# Replacements in a nanobody against a Zeta toxin domain-containing protein

The target is a Zeta toxin domain-containing protein: MDEHGDLQEIQPQGQRKFFIQMSGAPGSGKSTLANQLRQPLGAVVIDHDIVKSTLLADDNVSFNQAAKLAYNLGWALAGSMMRQEFSVIMDSVCNYEETLAQGLKLARLYGFEYWYIECQAGDMDLLDERLRKRTPLRSQRTSVDRPPVDAVASQAEGEEDSRALFRRFIDNPCRLGEDERVGIVVVDSTESSEERRDYILERMSLDTDQRQHTAMPGSKDERCH

The starting nanobody, numbered sequentially like the target: QVQLVESGGGLVQAGGSLRLSCAASGSIFFAFWMGWYRQAPGKQRELVAAIRGRRYTIYADSVKGRFTISRDNAKNTVYLQMNSLKPGDTAVYYCNLVHSFGDDFVDYWGQGTQVTVSS

This is the structural model for those sequences.
């Protein structure tokens, strides 16, 4: 085996290992995209909603306990996969700077490339339509106005409009500041799955069925800082 | 369960200052946003200020330059420094903590603390 320059030149390359942080509002197509990237990158997807929903099936686990445990389990699983030389895709909403910092620290500890991939959505009615049509896991909201059933037990009367809160999250995405060796890709949630996948692979300098190098089709990356 | 306890409200003359504190009790792993809302009699509750992480802040236009939000993540406490207070700032101020993991947004509210600004 030997060497590089193995003539396949295909993805995923056995030498490059990736830690991918997905980001995007509920309904933005983040999980679909994560699954489409799994095979080309040779990656394992860690789905925070599957972990949290499994924990919530135990009636003795509160929403807050499930959230804390799911977070801790997600990082433990990521570390385990990386020690086994698997690339990892963290499929979460990515709402907190500590999450970004922890992922970056972990990627650097094992020498993996860190990439941040955001599914950008500007149309809340489109997100709402998609949420209403999907089959939700227990930890997932069913619309812009309907948080997960286990989450409502903590809310007080006189609540803020759920749509206003959702819009605040859309308008204020959690992003890394400028940092070396961080890949950043933002894709439009309205584009086709194949277009988004191919664009991401080009930005990561991986082969696609069309093009071999990164063209920058309008992504002037002023987004990550 | 998470509980939020506000303190620091009271009566103050116009032009004065107050500092509100809100401590989250219970086992909270981390918070997405912490912030302050206020509600005057006969008015709807409005966002005053919110902070995510250590430094990402948003403010209502009516308080920009006069109020400063900050937080101490080790103590799970958010603060609102209110300077140059005006009678129009009179309201019940509510602490808010928004927790988000994965696909969910869950918030928690304090019981409120009264701020009264006399002319």
């Amino acid at each position: 085996m030997d060497e590089h320059g193995d003539l396949q030149e295909i993805q995923p390359q056995g030498q490059r290992k990736f830690f991918i942080q997905m980001s995007g509002a509920p309904g933005s197509g983040k999980s679909t995209l994560a699954n489409q990237l799994r095979q080309p990158l040779g990656a394992v997807v860690i789905d925070h909603d599957i972990v949290k929903s499994t924990l919530l099936a135990d009636d003795n686990v509160s929403f807050n306990q499930a959230a804390k445990l799911a977070y801790n389990l997600g990082w433990a699983l990521a570390g385990s996969m990386m020690r086994q030389e698997f690339s990892v895709i963290m499929d979460s909403v990515c709402n907190y700077e500590e999450t970004l910092a922890q992922g970056l620290k972990l990627a650097r500890l094992y020498g993996f490339e860190y990439w941040y991939i955001e599914c950008q959505a500007g149309d809340m009615d489109l997100l709402d339509e998609r949420l209403r049509k999907r089959t939700p896991l227990r930890s997932q909201r069913t619309s812009v106005d309907r948080p997960p059933v286990d989450a409502v037990a903590s809310q007080a009367e006189g609540e803020e409009d759920s749509r206003a809160l959702f819009r605040r999250f859309i308008d204020n995405p959690c992003r890394l500041g400028e940092d070396e060796r961080v890949g950043i890709v933002v894709v439009d949630s309205t584009e086709s799955s194949e277009e988004r996948r191919d664009y991401i692979l080009e930005r990561m300098s991986l082969d696609t069925d069309q093009r071999q190098h990164t063209a920058m089709p309008g992504s002037k990356d002023e987004r990550c800082h | 369960q998470v509980q939020l306890v506000e303190s620091g409200g009271g009566l103050v003359q116009a032009g004065g200052s107050l500092r509100l504190s809100c401590a989250a009790s219970g086992s909270i792993f981390f918070a997405f946003w912490m912030g302050w809302y206020r509600q005057a009699p006969g008015k709807q509750r409005e966002l005053v200020a919110a902070i995510r992480g250590r430094r990402y802040t948003i403010y209502a236009d009516s308080v920009k330059g006069r109020f400063t939000i900050s937080r101490d993540n080790a103590k799970n406490t958010v603060y609102l420094q209110m300077n140059s207070l005006k009678p129009g700032d009179t309201a019940v101020y509510y602490c808010n903590l928004v927790h988000s993991f994965g696909d969910d947004f869950v918030d928690y509210w304090g019981q409120g603390t009264q701020v009264t600004v006399s002319s």

Nothing here is measured; all structures and outcomes are computed predictions.

## A31S/D107Q

Can I order A31S/D107Q without worrying about losing binding?

Yes, binding is predicted to improve. In CDR1, Ala31's backbone hydrogen bond to target Tyr96 gives way to backbone and side-chain bonds from Ser31 to target Glu98. In CDR3, Gln107 rests against target Leu165, which Asp107 only grazes. Either replacement could be responsible, and both carry forward.

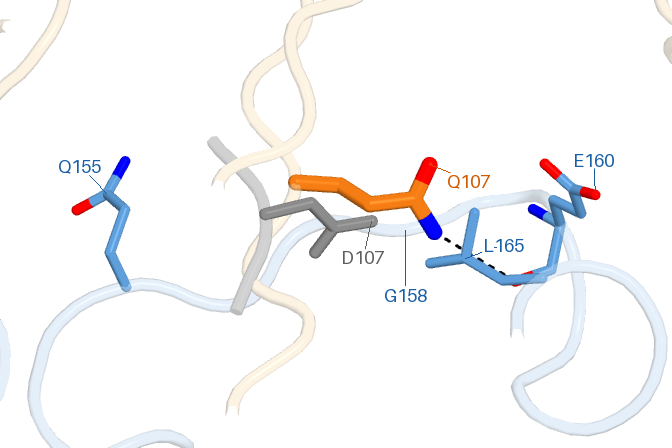
D107Q near target Gln155, Glu160 and Leu165, with the old side chain gray, the new one orange and target residues blue. Dashes in these pictures mark polar contacts in a single prediction; the text follows the consensus of the predictions, so the two can differ.

## F29T/R52L

How would you describe the impact of F29T/R52L on binding?

Strongly negative, according to the prediction. Binder Phe29 lies against target Lys68, while Arg52 in CDR2 forms a salt bridge with target Glu97 and hydrogen bonds to the target backbone at Asn172 and Pro173. Leucine cannot supply those polar links, a plausible cause, though the mutant cannot be placed reliably. Neither replacement is kept.

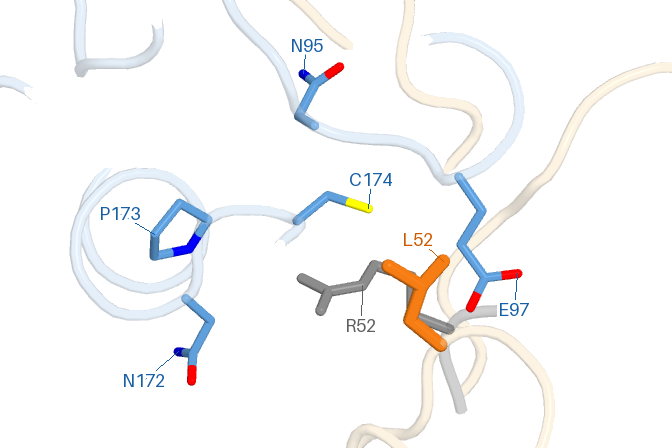
R52L beside target Glu97, Asn172, Pro173 and Cys174.

## V106I/Y108F

Could you help me understand how V106I/Y108F affects recognition of the target?

Predicted recognition is essentially the same. In CDR3, Ile106 keeps valine's contact with target Ala151 and also reaches Phe63, while Phe108 lacks the hydroxyl that bonds Tyr108 to target Asn64. The gain and loss may cancel, or both may matter little. The best design so far stands.

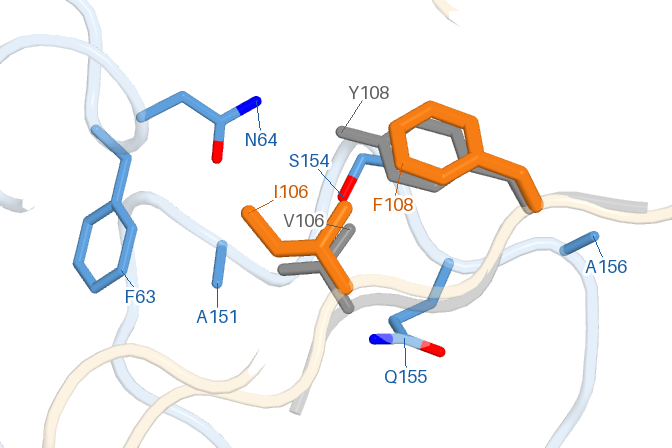
V106I/Y108F near target Phe63, Asn64 and Ala151.

## W33Y/Y108H

Can I order W33Y/Y108H and expect to keep binding?

No, predicted binding drops sharply. Trp33 in CDR1 sits against target Arg168, Phe169 and Asn172, and binder Tyr108 bonds to target Asn64. No dependable structure emerges for the mutant, which is dropped. Since V106I/Y108F tolerates losing that bond, the smaller ring at position 33 is the likelier cause.

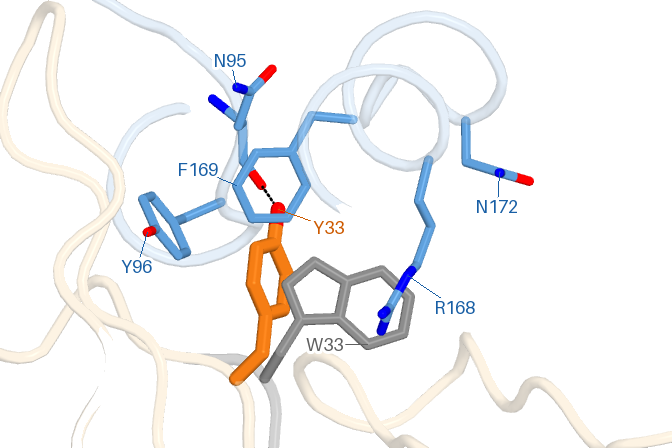
W33Y beside target Arg168, Phe169 and Asn172.

## W33F/Y56I

What impact does W33F/Y56I have on binding?

A negative one is predicted. Binder Phe33 touches the same target residues as tryptophan, but Ile56 in CDR2 cannot make Tyr56's hydrogen bond to target Asn172. The nanobody shifts, and its Arg52 loses the salt bridge to target Glu97. New contacts elsewhere apparently fail to compensate, and the mutant is set aside.

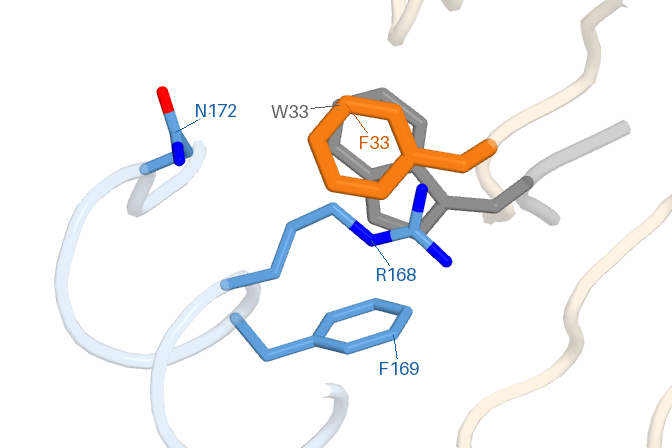
W33F with target Arg168, Phe169 and Asn172.

## I58T/F105W

How does I58T/F105W affect how well the binder recognises the target?

Recognition is predicted to suffer. Trp105 in CDR3 keeps phenylalanine's contacts, including target Leu165, Phe166 and Phe169, and adds Ser162. In CDR2, however, Thr58 gives up isoleucine's contact with target Arg168, and Tyr56 parts from target Asn172. A loosened CDR2 may outweigh the larger ring's reach, and neither replacement stays.

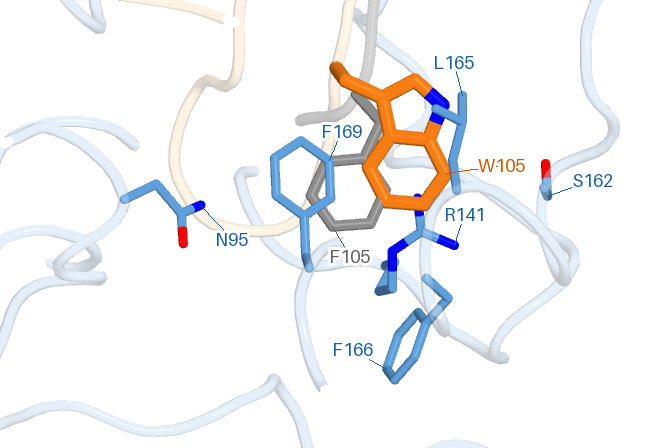
F105W among target Arg141, Ser162, Leu165, Phe166 and Phe169.

## F30W/D103Y

Can I order F30W/D103Y without putting binding at risk?

Yes, binding is expected to hold steady. Trp30 in CDR1 adds contact with target Tyr71. In CDR3, Tyr103 exchanges aspartate's salt bridge to target Arg134 for a largely nonpolar patch including Val93, Phe166, Phe169 and Ile170. Binder Tyr56 also leaves target Asn172. The trade seems even, so the best design so far is unchanged.

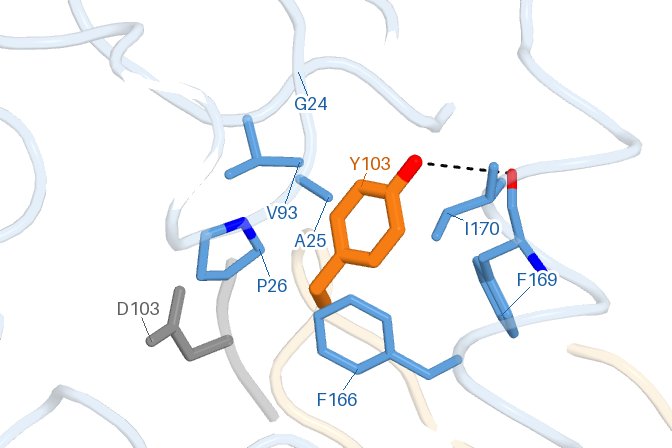
D103Y among target Pro26, Val93, Phe166, Phe169 and Ile170.

## I58G/D103I

How would you sum up the impact of I58G/D103I?

Predicted binding is far worse. Glycine removes the binder side chain that meets target Arg168, and isoleucine cannot reproduce Asp103's salt bridge to target Arg134. F30W/D103Y survives without that bridge, so its loss is probably not the whole explanation. The mutant's placement is too uncertain to say more, and it is discarded.

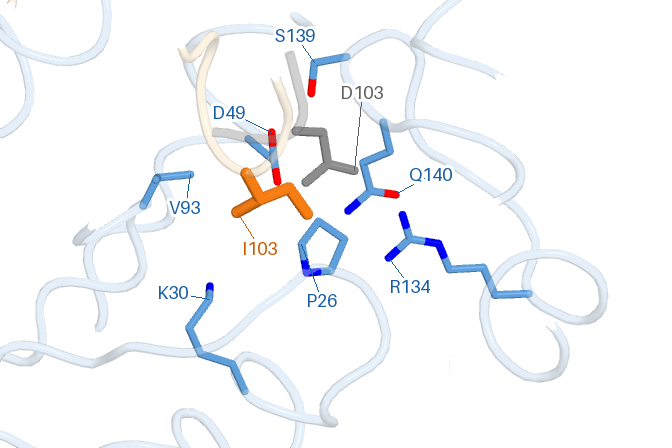
D103I near target Pro26, Asp49, Arg134 and Gln140.

## F101R/D103E

Could you explain what F101R/D103E does to recognition?

Recognition improves in the prediction. In CDR3, Arg101 gives up phenylalanine's contact with target Tyr71, but lies along Phe63, Asn64 and Ala67 and adds a backbone hydrogen bond to Tyr96. Binder Glu103 keeps the salt bridge to target Arg134 and, perhaps through its extra length, also rests against Arg141. Framework Tyr37 gains a bond to target Arg168. Both replacements carry forward, their separate contributions unknown.

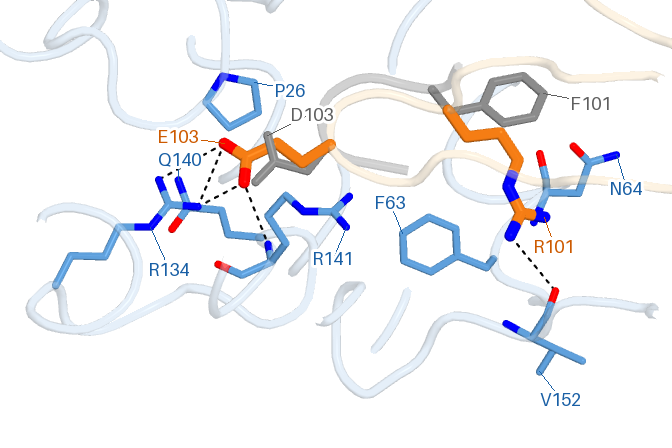
F101R/D103E with target Phe63, Asn64, Arg134 and Arg141.

## F30Y/S100H

Can I order F30Y/S100H without sacrificing binding?

No, binding is predicted to drop. Binder Tyr30 trades phenylalanine's contacts with target Lys68, Tyr71 and Tyr96 for a backbone hydrogen bond to Glu98. His100 in CDR3 gains packing against target Tyr96 but loses serine's bond to Asn95. Lost CDR1 packing or histidine's bulk could be the cost, and neither replacement is kept.

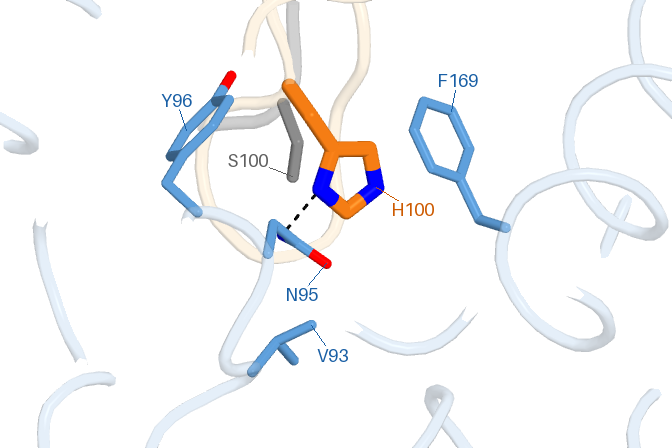
S100H beside target Val93, Asn95, Tyr96 and Phe169.

## F29P/S100A

How would you describe the impact of F29P/S100A on binding?

Positive, the prediction suggests. Binder Ala100 also loses serine's hydrogen bond to target Asn95, yet nestles against Asn95, Tyr96 and Phe169, so the hydroxyl appears dispensable. Pro29 abandons phenylalanine's contacts with target Asn64 and Lys68 and makes no lasting ones. Proline might stiffen CDR1, but the contacts do not clearly explain the gain. This mutant becomes the best design so far.

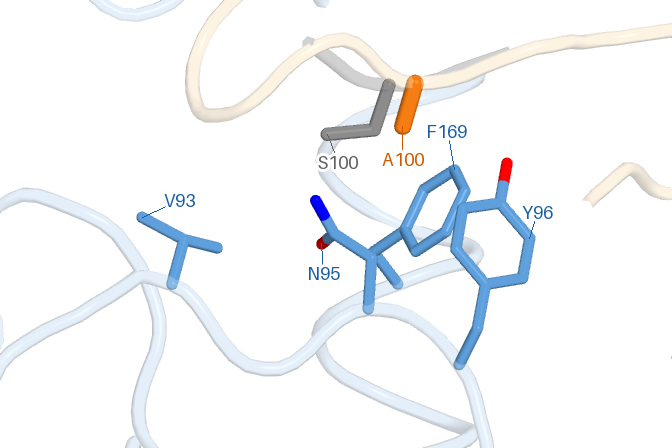
S100A beside target Val93, Asn95, Tyr96 and Phe169.

## G102F/Q107F

What does G102F/Q107F mean for recognition of the target?

Predicted recognition suffers badly. In CDR3, the Gly102 backbone bonds to target Asn95, and Gln107 touches target Leu165. A ring in place of glycine may crowd the site or distort the loop, but no trustworthy arrangement emerges and Q107F could share the blame. The mutant is dropped.

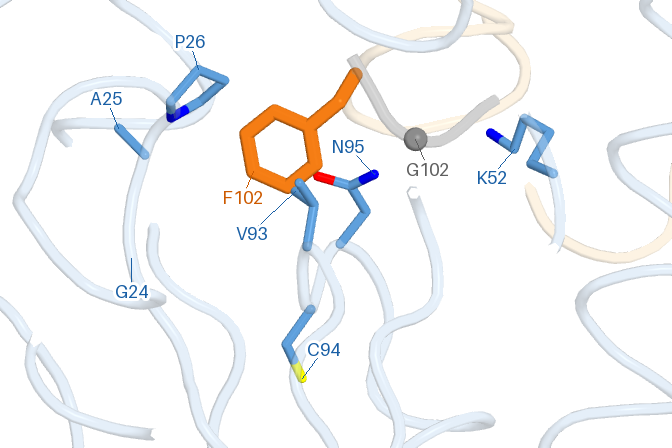
G102F, laid onto the earlier design's pose, near target Pro26, Lys52, Val93 and Asn95.

## P29D/W33F

Can I order P29D/W33F without worrying about losing binding?

No, a large drop is predicted. Binder Asp29 gains a salt bridge with target Lys68, but Phe33 loses tryptophan's contact with target Phe169, and binder Ala100 loses that partner too. Disturbed packing there may cost more than the bridge returns, even though binder Phe32 moves in. Neither replacement stays.

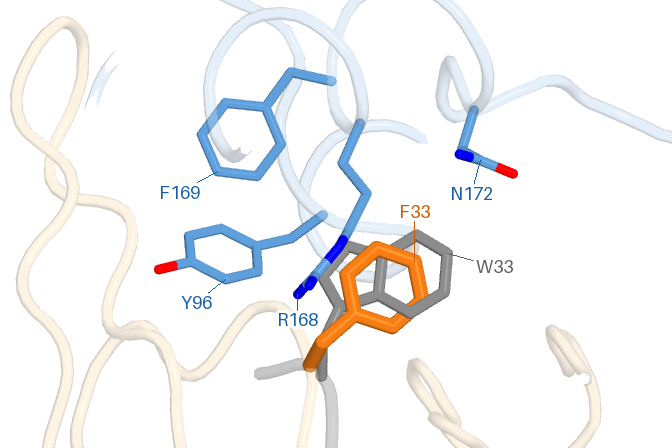
W33F near target Tyr96, Arg168, Phe169 and Asn172.

## R52G/Y108K

What is the impact of R52G/Y108K on binding?

Negative, as modelled. Gly52 loses all of arginine's links to target Tyr96, Glu97 and Asn172 through Cys174, and binder Trp33 slips from target Arg168 and Asn172. Binder Lys108, like the tyrosine it replaces, only brushes target Glu157 and Gly158, which points to R52G as the likelier cause. The best design so far stands.

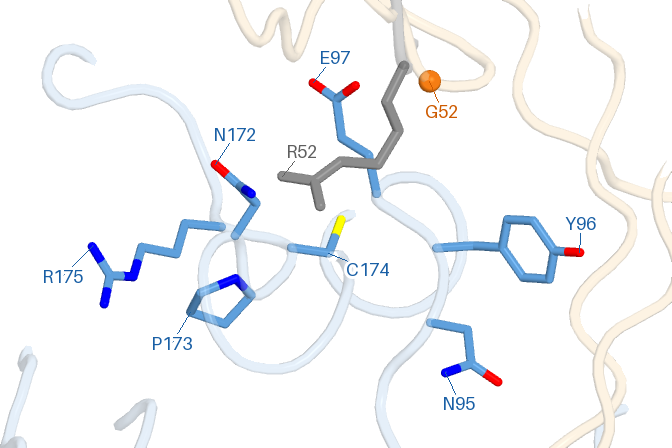
R52G beside target Tyr96, Glu97, Asn172, Pro173 and Cys174.

## F30N/W33F

Could you help me understand the effect of F30N/W33F on recognition?

Recognition is expected to suffer. Binder Asn30 loses phenylalanine's contact with target Glu98 and merely skims Glu97. Binder Phe33 retains tryptophan's partners, but Arg52 loses its salt bridge to target Glu97, as in W33F/Y56I. Tryptophan may help seat the neighbouring loop, though no mutant tests it alone. Both replacements are set aside.

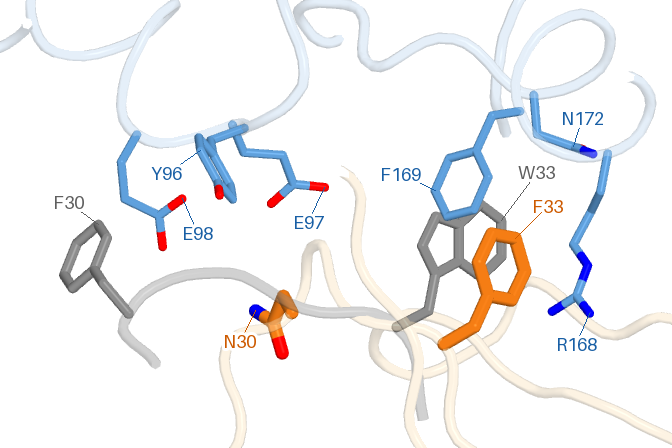
F30N/W33F with target Glu97, Glu98, Arg168, Phe169 and Asn172.

## S31I/R52G

Can I order S31I/R52G and expect binding to hold?

No, predicted binding falls steeply. Binder Ile31 touches target Tyr71, Tyr96 and Glu98 but cannot make serine's hydrogen bond to Glu98. Gly52 again forfeits arginine's polar links, and binder Trp33 again leaves target Arg168 and Asn172. The fall exceeds that of R52G/Y108K, hinting that Ser31 matters too. The mutant is not kept.

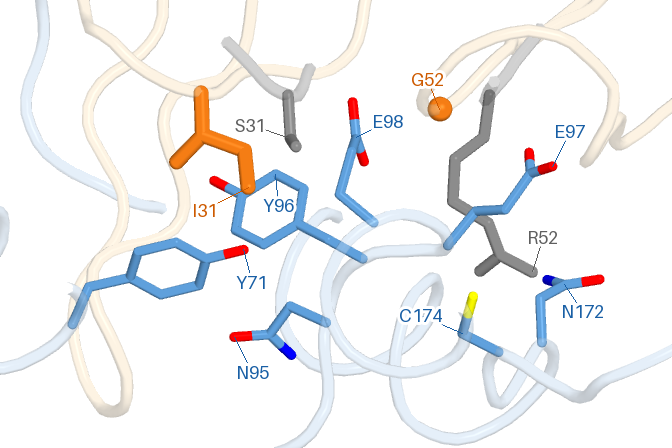
S31I/R52G near target Tyr71, Tyr96, Glu97, Glu98 and Asn172.

## What does this target want from a binder?

The best design overall carries F29P/A31S/S100A/F101R/D103E/D107Q: QVQLVESGGGLVQAGGSLRLSCAASGSIPFSFWMGWYRQAPGKQRELVAAIRGRRYTIYADSVKGRFTISRDNAKNTVYLQMNSLKPGDTAVYYCNLVHARGEDFVQYWGQGTQVTVSS

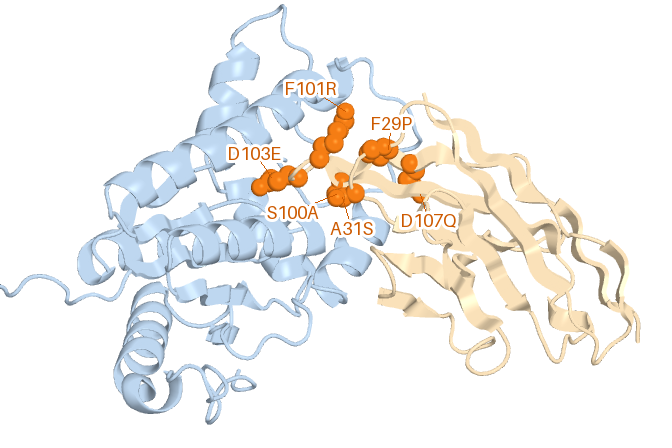
The whole final complex, with the target pale blue, the binder pale orange and side chains that differ from the start as orange spheres.

Its predicted binding is far better than the starting nanobody's, with moderate confidence in the interface. Because replacements come in pairs, preferences at single positions are inferences.

In CDR1 and CDR2, the predictions favor tryptophan's broad ring at 33, against target Arg168, Phe169 and Asn172, and arginine at 52, joining target Glu97 to the nearby backbone. Every mutant that replaces either fares worse. Around them, the favored design has a small hydrogen-bond donor at 31 for target Glu98, tyrosine at 56 for target Asn172, and a nonpolar side chain at 58 for target Arg168.

In CDR3, the predictions favor small residues at 100 and 102 beside target Asn95. They also favor arginine at 101, along target Phe63 and Asn64, together with glutamate at 103 for target Arg134. Binder Phe105 covers target Leu165, Phe166 and Phe169, with Gln107 alongside.

The predictions argue against shrinking binder Trp33, removing Arg52, trimming Ile58 or adding bulk at 100 or 102, even when new contacts appear elsewhere.